Researcher: The starting design is a nanobody against a CdiI immunity protein domain-containing protein from Oceanospirillales.

Target sequence: MIIEEPLGRILDIYCDVNSLDLVNNISENLKGYDEVKLKQQLRDAIENDSISTKSYEIVTGEEYESQEDLKAWFVELWEIIFKTKYSDKL

Starting nanobody: QVQLVETGGGLVQAGGSLRLSCVASGGTFRIYSWGWFRQAPGKERDFVAGITERYGSTYYQDSVKGRFTISRDNAKNTVYLQMNSLKPEDTAVYYCKARASDEDDPYKRYDVWGRGTLVTVSS

In silico complex, binder last:
Amino acid sequence: MIIEEPLGRILDIYCDVNSLDLVNNISENLKGYDEVKLKQQLRDAIENDSISTKSYEIVTGEEYESQEDLKAWFVELWEIIFKTKYSDKL
Amino acid sequence: QVQLVETGGGLVQAGGSLRLSCVASGGTFRIYSWGWFRQAPGKERDFVAGITERYGSTYYQDSVKGRFTISRDNAKNTVYLQMNSLKPEDTAVYYCKARASDEDDPYKRYDVWGRGTLVTVSS
């Protein structure tokens, strides 16, 4: 399943198994992205499992064995992108 | 190869508290995140709590929110689980998990599990 922009594009460009060294550059390349929507999408992925391990693998090539492992990655990704703690409070 | 060892399990009465610890050791490694999981007899292993290494973001299973607190001490390669207001349904073997990489291959992450520590909550 295709993941909706902007998150889908960020995953495709920066989180692909062949470009993992680019992950730390995401926060400096957010110009032109809808950051409000990006935060909402990532929070939904963390809290509501909106992105399955299958969908993630299709976009990035990275296989996760469980949804909990993928959630842990998304929490880490939040910190990389937004340079702050993730909070489940809106 | 990194290894995880849990301690702090035991028998406690309902309403009581326990603090679990998990220490990582073995070689040169980097930890990206920690998790606690638990497994009651005859059941699948369930997620309990997680914490990131970078900024210490925490997240919890709904049934333990407000009662359990995950924390870490990066200098000691240790993660903790403070369990308060324990209930009989919290009885399980508790497992520590870490997502790590070897220092010379930071792009190849792997999961490692501890051996588990038994927590028994009696009424």

How does it sit on the target?

Modeller: It has no reliably predicted placement. All structures and binding effects here come from computation rather than experiment. Residues are numbered sequentially along each chain, not by an antibody scheme, and mutations are always in the binder.

Researcher: Round 1 is R99D in CDR3, where the arginine has no dependable contacts. Does it weaken or strengthen the association?

Modeller: It is predicted to weaken it. The placement stays uncertain, so no contact explains the cost of reversing this charge.

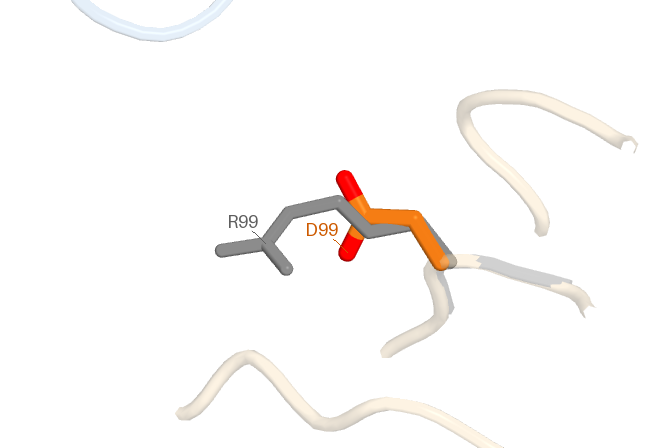
R99D, with the old binder laid onto the new pose and no target residue close enough to draw; close-ups show old side chains gray, new ones orange and target residues blue. Only one of the repeated predictions is pictured each time, with dashes for its possible hydrogen bonds; the text follows the consensus of the predictions, so the two can differ.

Researcher: Round 2 is S57T in CDR2, also without a known partner. Does it impair binding?

Modeller: Yes, modelled binding is impaired. Threonine adds a methyl group, but with the pose still unsettled the reason is unclear. The starting design remains the incumbent, the best so far.

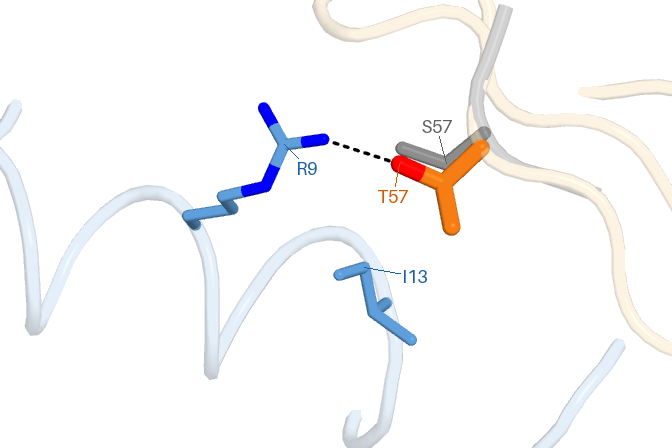
S57T near target R9 and I13, with the old binder laid onto the new pose.

Researcher: Round 3 is Y59W, at a CDR2 tyrosine with no assignable contacts. Does it weaken binding?

Modeller: No, it is predicted to strengthen it greatly. A defined pose emerges, with W59 lying against target K71, A72 and V75. The broad indole probably covers this helical patch well, including the lysine's hydrocarbon stem. This becomes the incumbent.

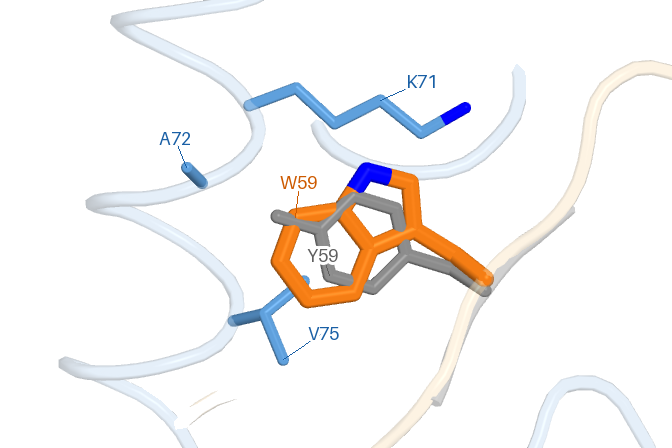
Y59W with target K71, A72 and V75.

Researcher: Round 4 combines R54Q, Y55I and K97T. In CDR2, R54 rests against target E79 and I80, while Y55 lies along target E79, K83, T84 and K85, its backbone hydrogen-bonded to E79. In CDR3, K97 forms a salt bridge with target D69. What happens to complex formation?

Modeller: It is predicted to be strongly disfavoured, and the pose becomes unreliable. Two positive charges and an aromatic ring go together, so no single mutation can be blamed.

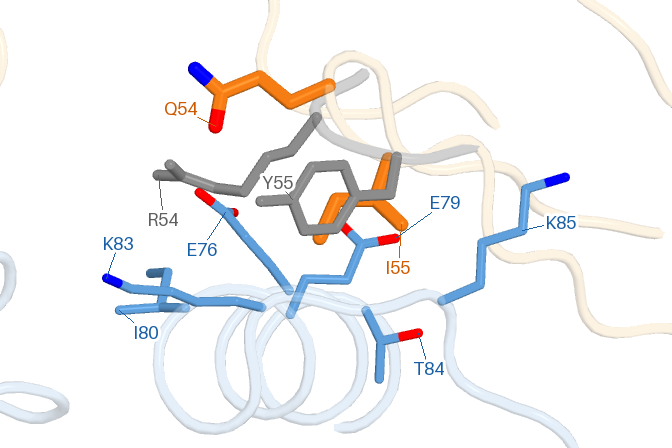
Y55I and R54Q with target E76, E79, I80 and K83 to K85, the variant laid onto the earlier pose.

Researcher: Round 5 brings G56H, W59A and D111Y. G56 in CDR2 grazes target E79 and K85, W59 covers its helical patch, and D111 in CDR3 sits near the like charges of target E65 and D69. Would binding be unaffected?

Modeller: No, predicted binding drops sharply, and the placement is again uncertain. Removing the indole is a plausible cause, given round 3, but the other mutations may contribute.

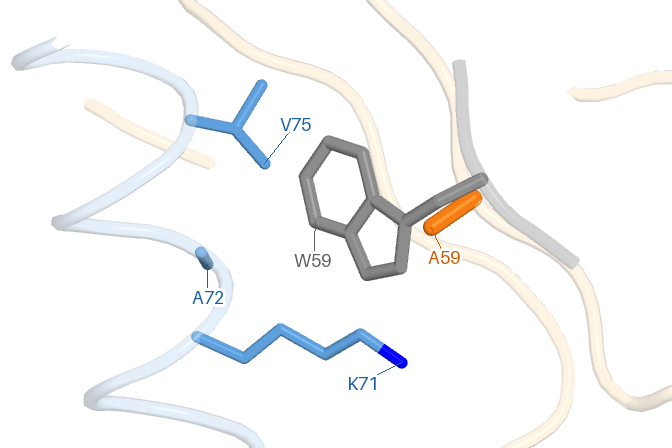
W59A with target K71, A72 and V75.

Researcher: Round 6 is G56F alone, at that glycine skirting target E79 and K85. Is the association weaker or stronger?

Modeller: Weaker, by prediction. The phenylalanine still only brushes those residues, although binder Y55 gains a hydrogen bond to the backbone of target K83. The ring finds little to cover, and the loop may prefer glycine's flexibility.

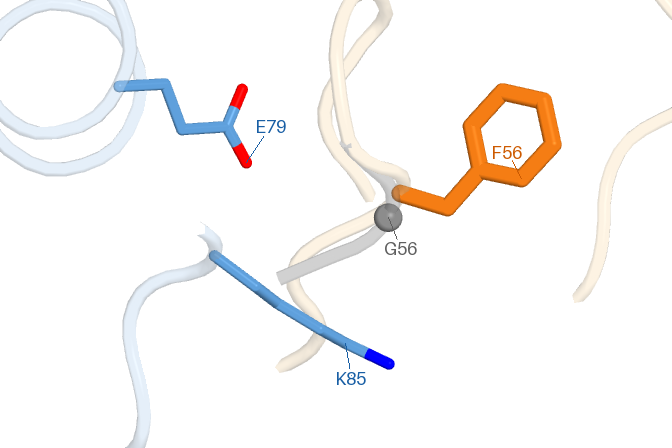
G56F with target E79 and K85.

Researcher: Round 7 is P106D, at a CDR3 proline with no lasting target contact. Is binding impaired?

Modeller: Yes, severely in the prediction. The aspartate finds no steady partner either, and binder R99 gains a hydrogen bond to target Y64, so contacts don't explain the loss. Proline may hold the loop's shape, or extra negative charge may be unwelcome near an acidic surface.

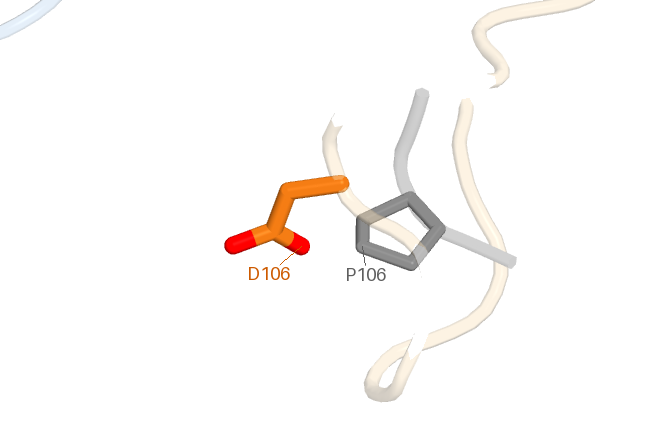
P106D, with no target residue close enough to draw.

Researcher: Round 8 is D111N, at the aspartate near target E65 and D69. Does it weaken binding?

Modeller: No, computed binding strengthens. N111 hydrogen-bonds to target D69. The amide is about the size of the carboxylate but is neutral and can donate a hydrogen bond, so it probably turns repulsion into attraction. The incumbent now carries Y59W and D111N.

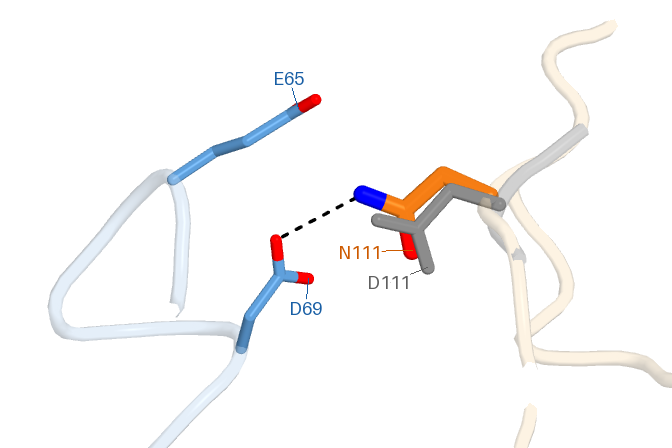
D111N with target E65 and D69.

Researcher: Round 9 combines Y32F, T52I and Y107F. Y32 in CDR1 leans on target E76. T52 in CDR2 touches target V75 and hydrogen-bonds to E79. Y107 in CDR3 lies against target L20 and D21. How does complex formation fare?

Modeller: It is predicted to be disfavoured. F32 hardly reaches target E76, F107 keeps only D21, and I52 touches V75, E76 and E79 without the hydrogen bond. Neighbouring CDR2 residues gain contacts with target E79 and I80. Losing the hydroxyls may outweigh those gains on so polar a surface, though the mutations can't be separated.

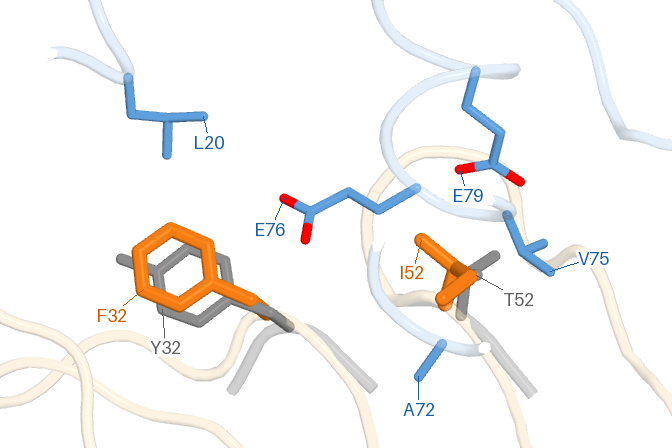
T52I and Y32F with target L20, A72, V75, E76 and E79.

Researcher: Round 10 is T52A alone, at the threonine touching target V75 and bonded to E79. Is binding left unaffected?

Modeller: No, it is expected to drop. Alanine makes only glancing contact with both. The backbones of binder R54 and G56 gain hydrogen bonds to target E79, and R54 meets I80, but in this background that apparently doesn't repay the lost threonine contacts.

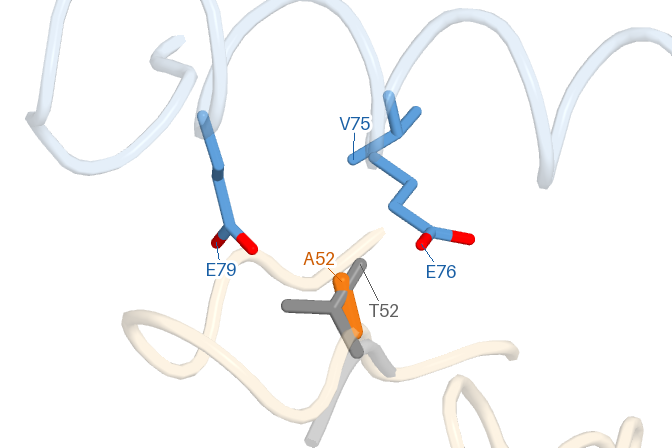
T52A with target V75, E76 and E79.

Researcher: Round 11 revisits G56F, now with N111 present. The glycine still grazes target E79 and K85. Does the association weaken or strengthen?

Modeller: It weakens in the model, as before. The ring again makes only marginal contact, which suggests that bulk here earns nothing.

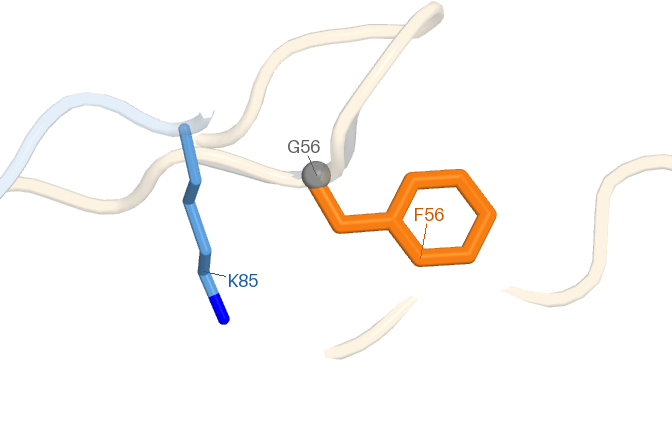
G56F with target K85.

Researcher: Round 12 is S33T, Y55R and G56R. S33 in CDR1 just reaches target A72, Y55 lies along target E79 and K83 to K85, and G56 skirts E79 and K85. Do they impair binding?

Modeller: Yes, predicted binding is badly impaired, with no trustworthy pose. Arginines might seem suited to an acidic target, but these replace residues near its lysines, and an aromatic ring is lost. Any of the mutations could be responsible.

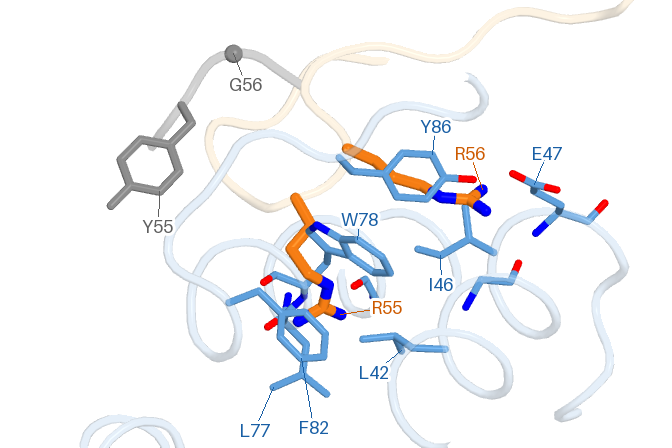
Y55R and G56R, the variant laid onto the earlier pose, with target residues including L42, R43, W78, F82 and Y86.

Researcher: Round 13 combines Y32L, T52A and E103D. Y32 leans on target E76, T52 touches target V75 and bonds to E79, and E103 in CDR3 has no steady partner. Do they weaken binding?

Modeller: No, they are predicted to strengthen it, and all three join the incumbent. L32 and A52 touch the target only lightly, and D103 has no stable contact. Binder S33 now nestles against target E76 with a hydrogen bond, and the R54 backbone bonds to target E79, while binder R109 loses its salt bridge to E76. Smaller side chains may let their neighbours settle. Since T52A alone was unfavourable, context evidently matters.

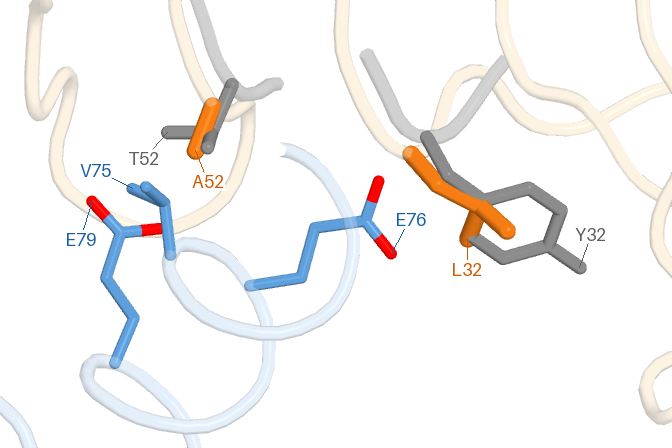
T52A and Y32L with target V75, E76 and E79.

Researcher: Round 14 is R54H. The arginine rests on target E79 and I80, its backbone bonded to E79. What is the effect on complex formation?

Modeller: It is predicted to be strongly disfavoured. Histidine keeps those contacts, but binder S33 and R99 lose their hold on target E76, R99 pairs with target E62 instead, and binder E53 comes near E76's like charge. Arginine's positive charge may help this acidic neighbourhood stay organised.

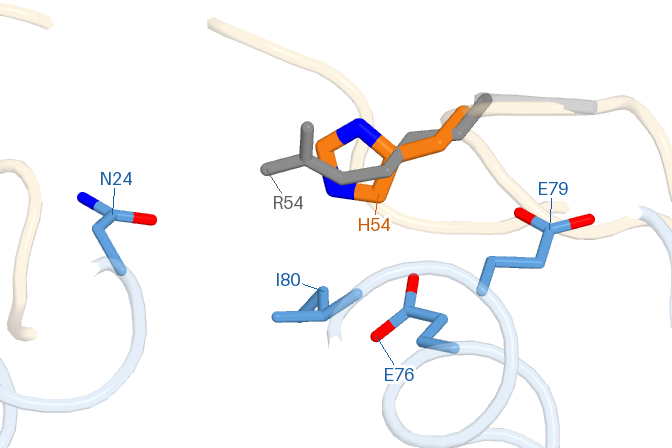
R54H with target N24, E76, E79 and I80.

Researcher: Round 15 is L32Y, restoring tyrosine where leucine brushes target E76. Would that leave binding unaffected?

Modeller: No, computed binding falls steeply. Tyrosine itself only brushes E76. Binder R109 regains its salt bridge there but gives up target E62 and Y64, and binder Y107 leaves target L20. This isolates leucine as important in the incumbent, probably through its indirect effect on CDR3.

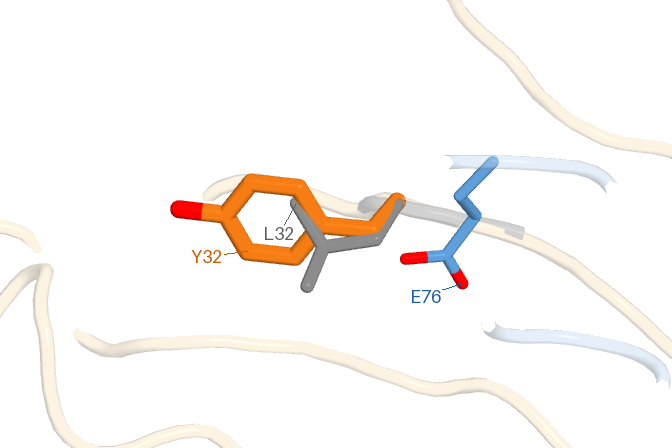
L32Y with target E76.

Researcher: Round 16 is Y55W. The tyrosine spans target E79 and K83 to K85, with a backbone hydrogen bond to E79. Does the association weaken or strengthen?

Modeller: It is predicted to weaken greatly. Tryptophan keeps the same contacts, and the only visible loss is the hydrogen bond from binder R109 to target Y64. The contacts don't really account for so large an effect.

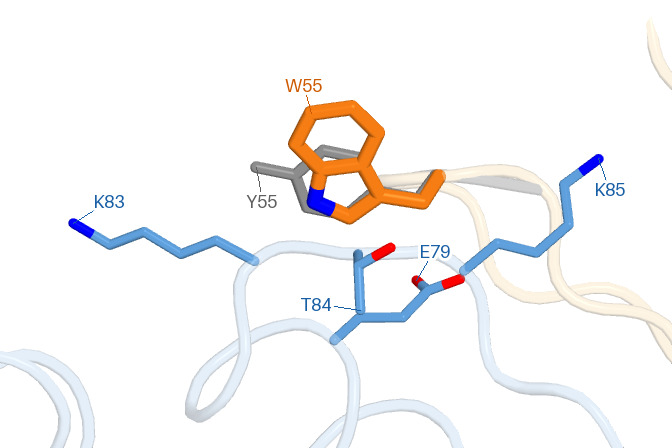
Y55W with target E79, K83, T84 and K85.

Researcher: Round 17 is S33Y, at the serine that touches and hydrogen-bonds to target E76. Does it impair binding?

Modeller: Yes, according to the prediction. Tyrosine bonds to the side chain and backbone of target D69 and lies against A72 and W73. However, the serine's bond to E76 goes, as does binder R99's salt bridge there. Engaging E76 seems to be worth more than the new contacts.

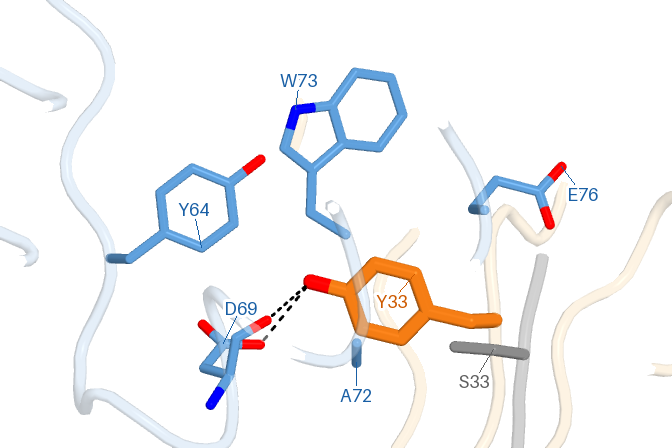
S33Y with target Y64, D69, A72, W73 and E76.

Researcher: Round 18 is Y55K, W59L and Y107I. Y55 spans target E79 and K83 to K85, W59 covers target K71, A72 and V75, and Y107 lies on target L20 and D21 while bonding to N24. Do they weaken binding?

Modeller: Yes, greatly in the model, and the binder adopts a different pose. K55 grazes target E57, E63 and Y64, L59 meets target S55, and I107 just reaches target N18. The rings probably anchor the earlier placement, though their individual shares are unknown.

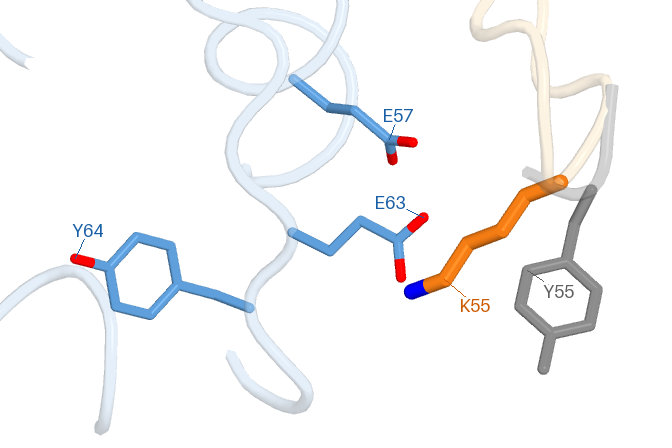
Y55K with target E57, E63 and Y64, the old binder laid onto the new pose.

Researcher: Round 19 restores starting residues with A52T, W59Y and D103E. A52 lightly touches target V75, E76 and E79, W59 covers target K71, A72 and V75, and D103 has no steady partner. How does complex formation respond?

Modeller: It is predicted to be strongly disfavoured. T52 sits closer and bonds to target E79, but binder R54 and G56 lose their backbone bonds to it, and R54 leaves I80. Y59 misses target A72, and E103 stays unengaged. Poorer coverage at 59 would fit round 3, but it isn't isolated here.

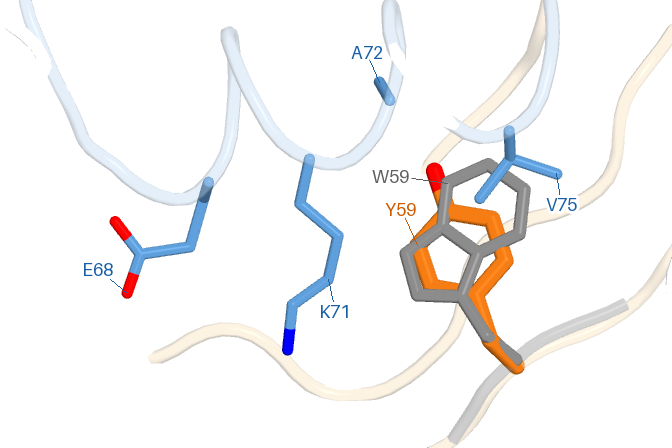
W59Y with target E68, K71, A72 and V75.

Researcher: Which design is best overall?

Modeller: The round 13 design, carrying Y32L, T52A, Y59W, E103D and D111N. Its predicted binding is far better than the start's, and its interface is modelled with confidence.

Final nanobody: QVQLVETGGGLVQAGGSLRLSCVASGGTFRILSWGWFRQAPGKERDFVAGIAERYGSTWYQDSVKGRFTISRDNAKNTVYLQMNSLKPEDTAVYYCKARASDDDDPYKRYNVWGRGTLVTVSS

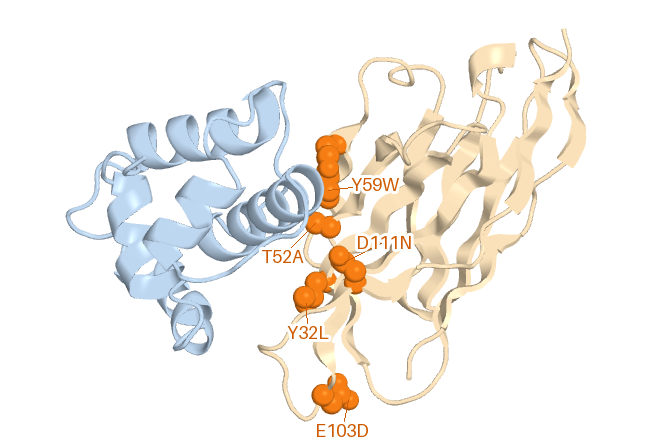
The final complex, target pale blue and binder pale orange, with side chains that differ from the start as orange spheres.

Researcher: What does this target want from a binder?

Modeller: The predictions favour tryptophan at binder 59 over target K71, A72 and V75, and polar partners for the surrounding acids. Target D69 takes K97 and a neutral donor, N111. Target E76 takes a small hydroxyl, S33, plus R99. Target E79 takes hydrogen bonds from the backbone of binder 54 to 57 and from S57, with arginine preferred at 54, tyrosine at 55 and glycine at 56.

Further out, binder Y107 meets target L20, D21 and N24, and R109 holds target E62 and Y64. In the binder's framework, F37 and F47 flank target E68, and K65 pairs with target D88. Leucine at 32 and proline at 106 appear to help indirectly, while alanine at 52 is favoured only as part of its combination.

The predictions argue against negative charge at binder 99, 106 or 111, bulk at 33 or 56, and replacing the aromatics at 55 and 59, even with other aromatics.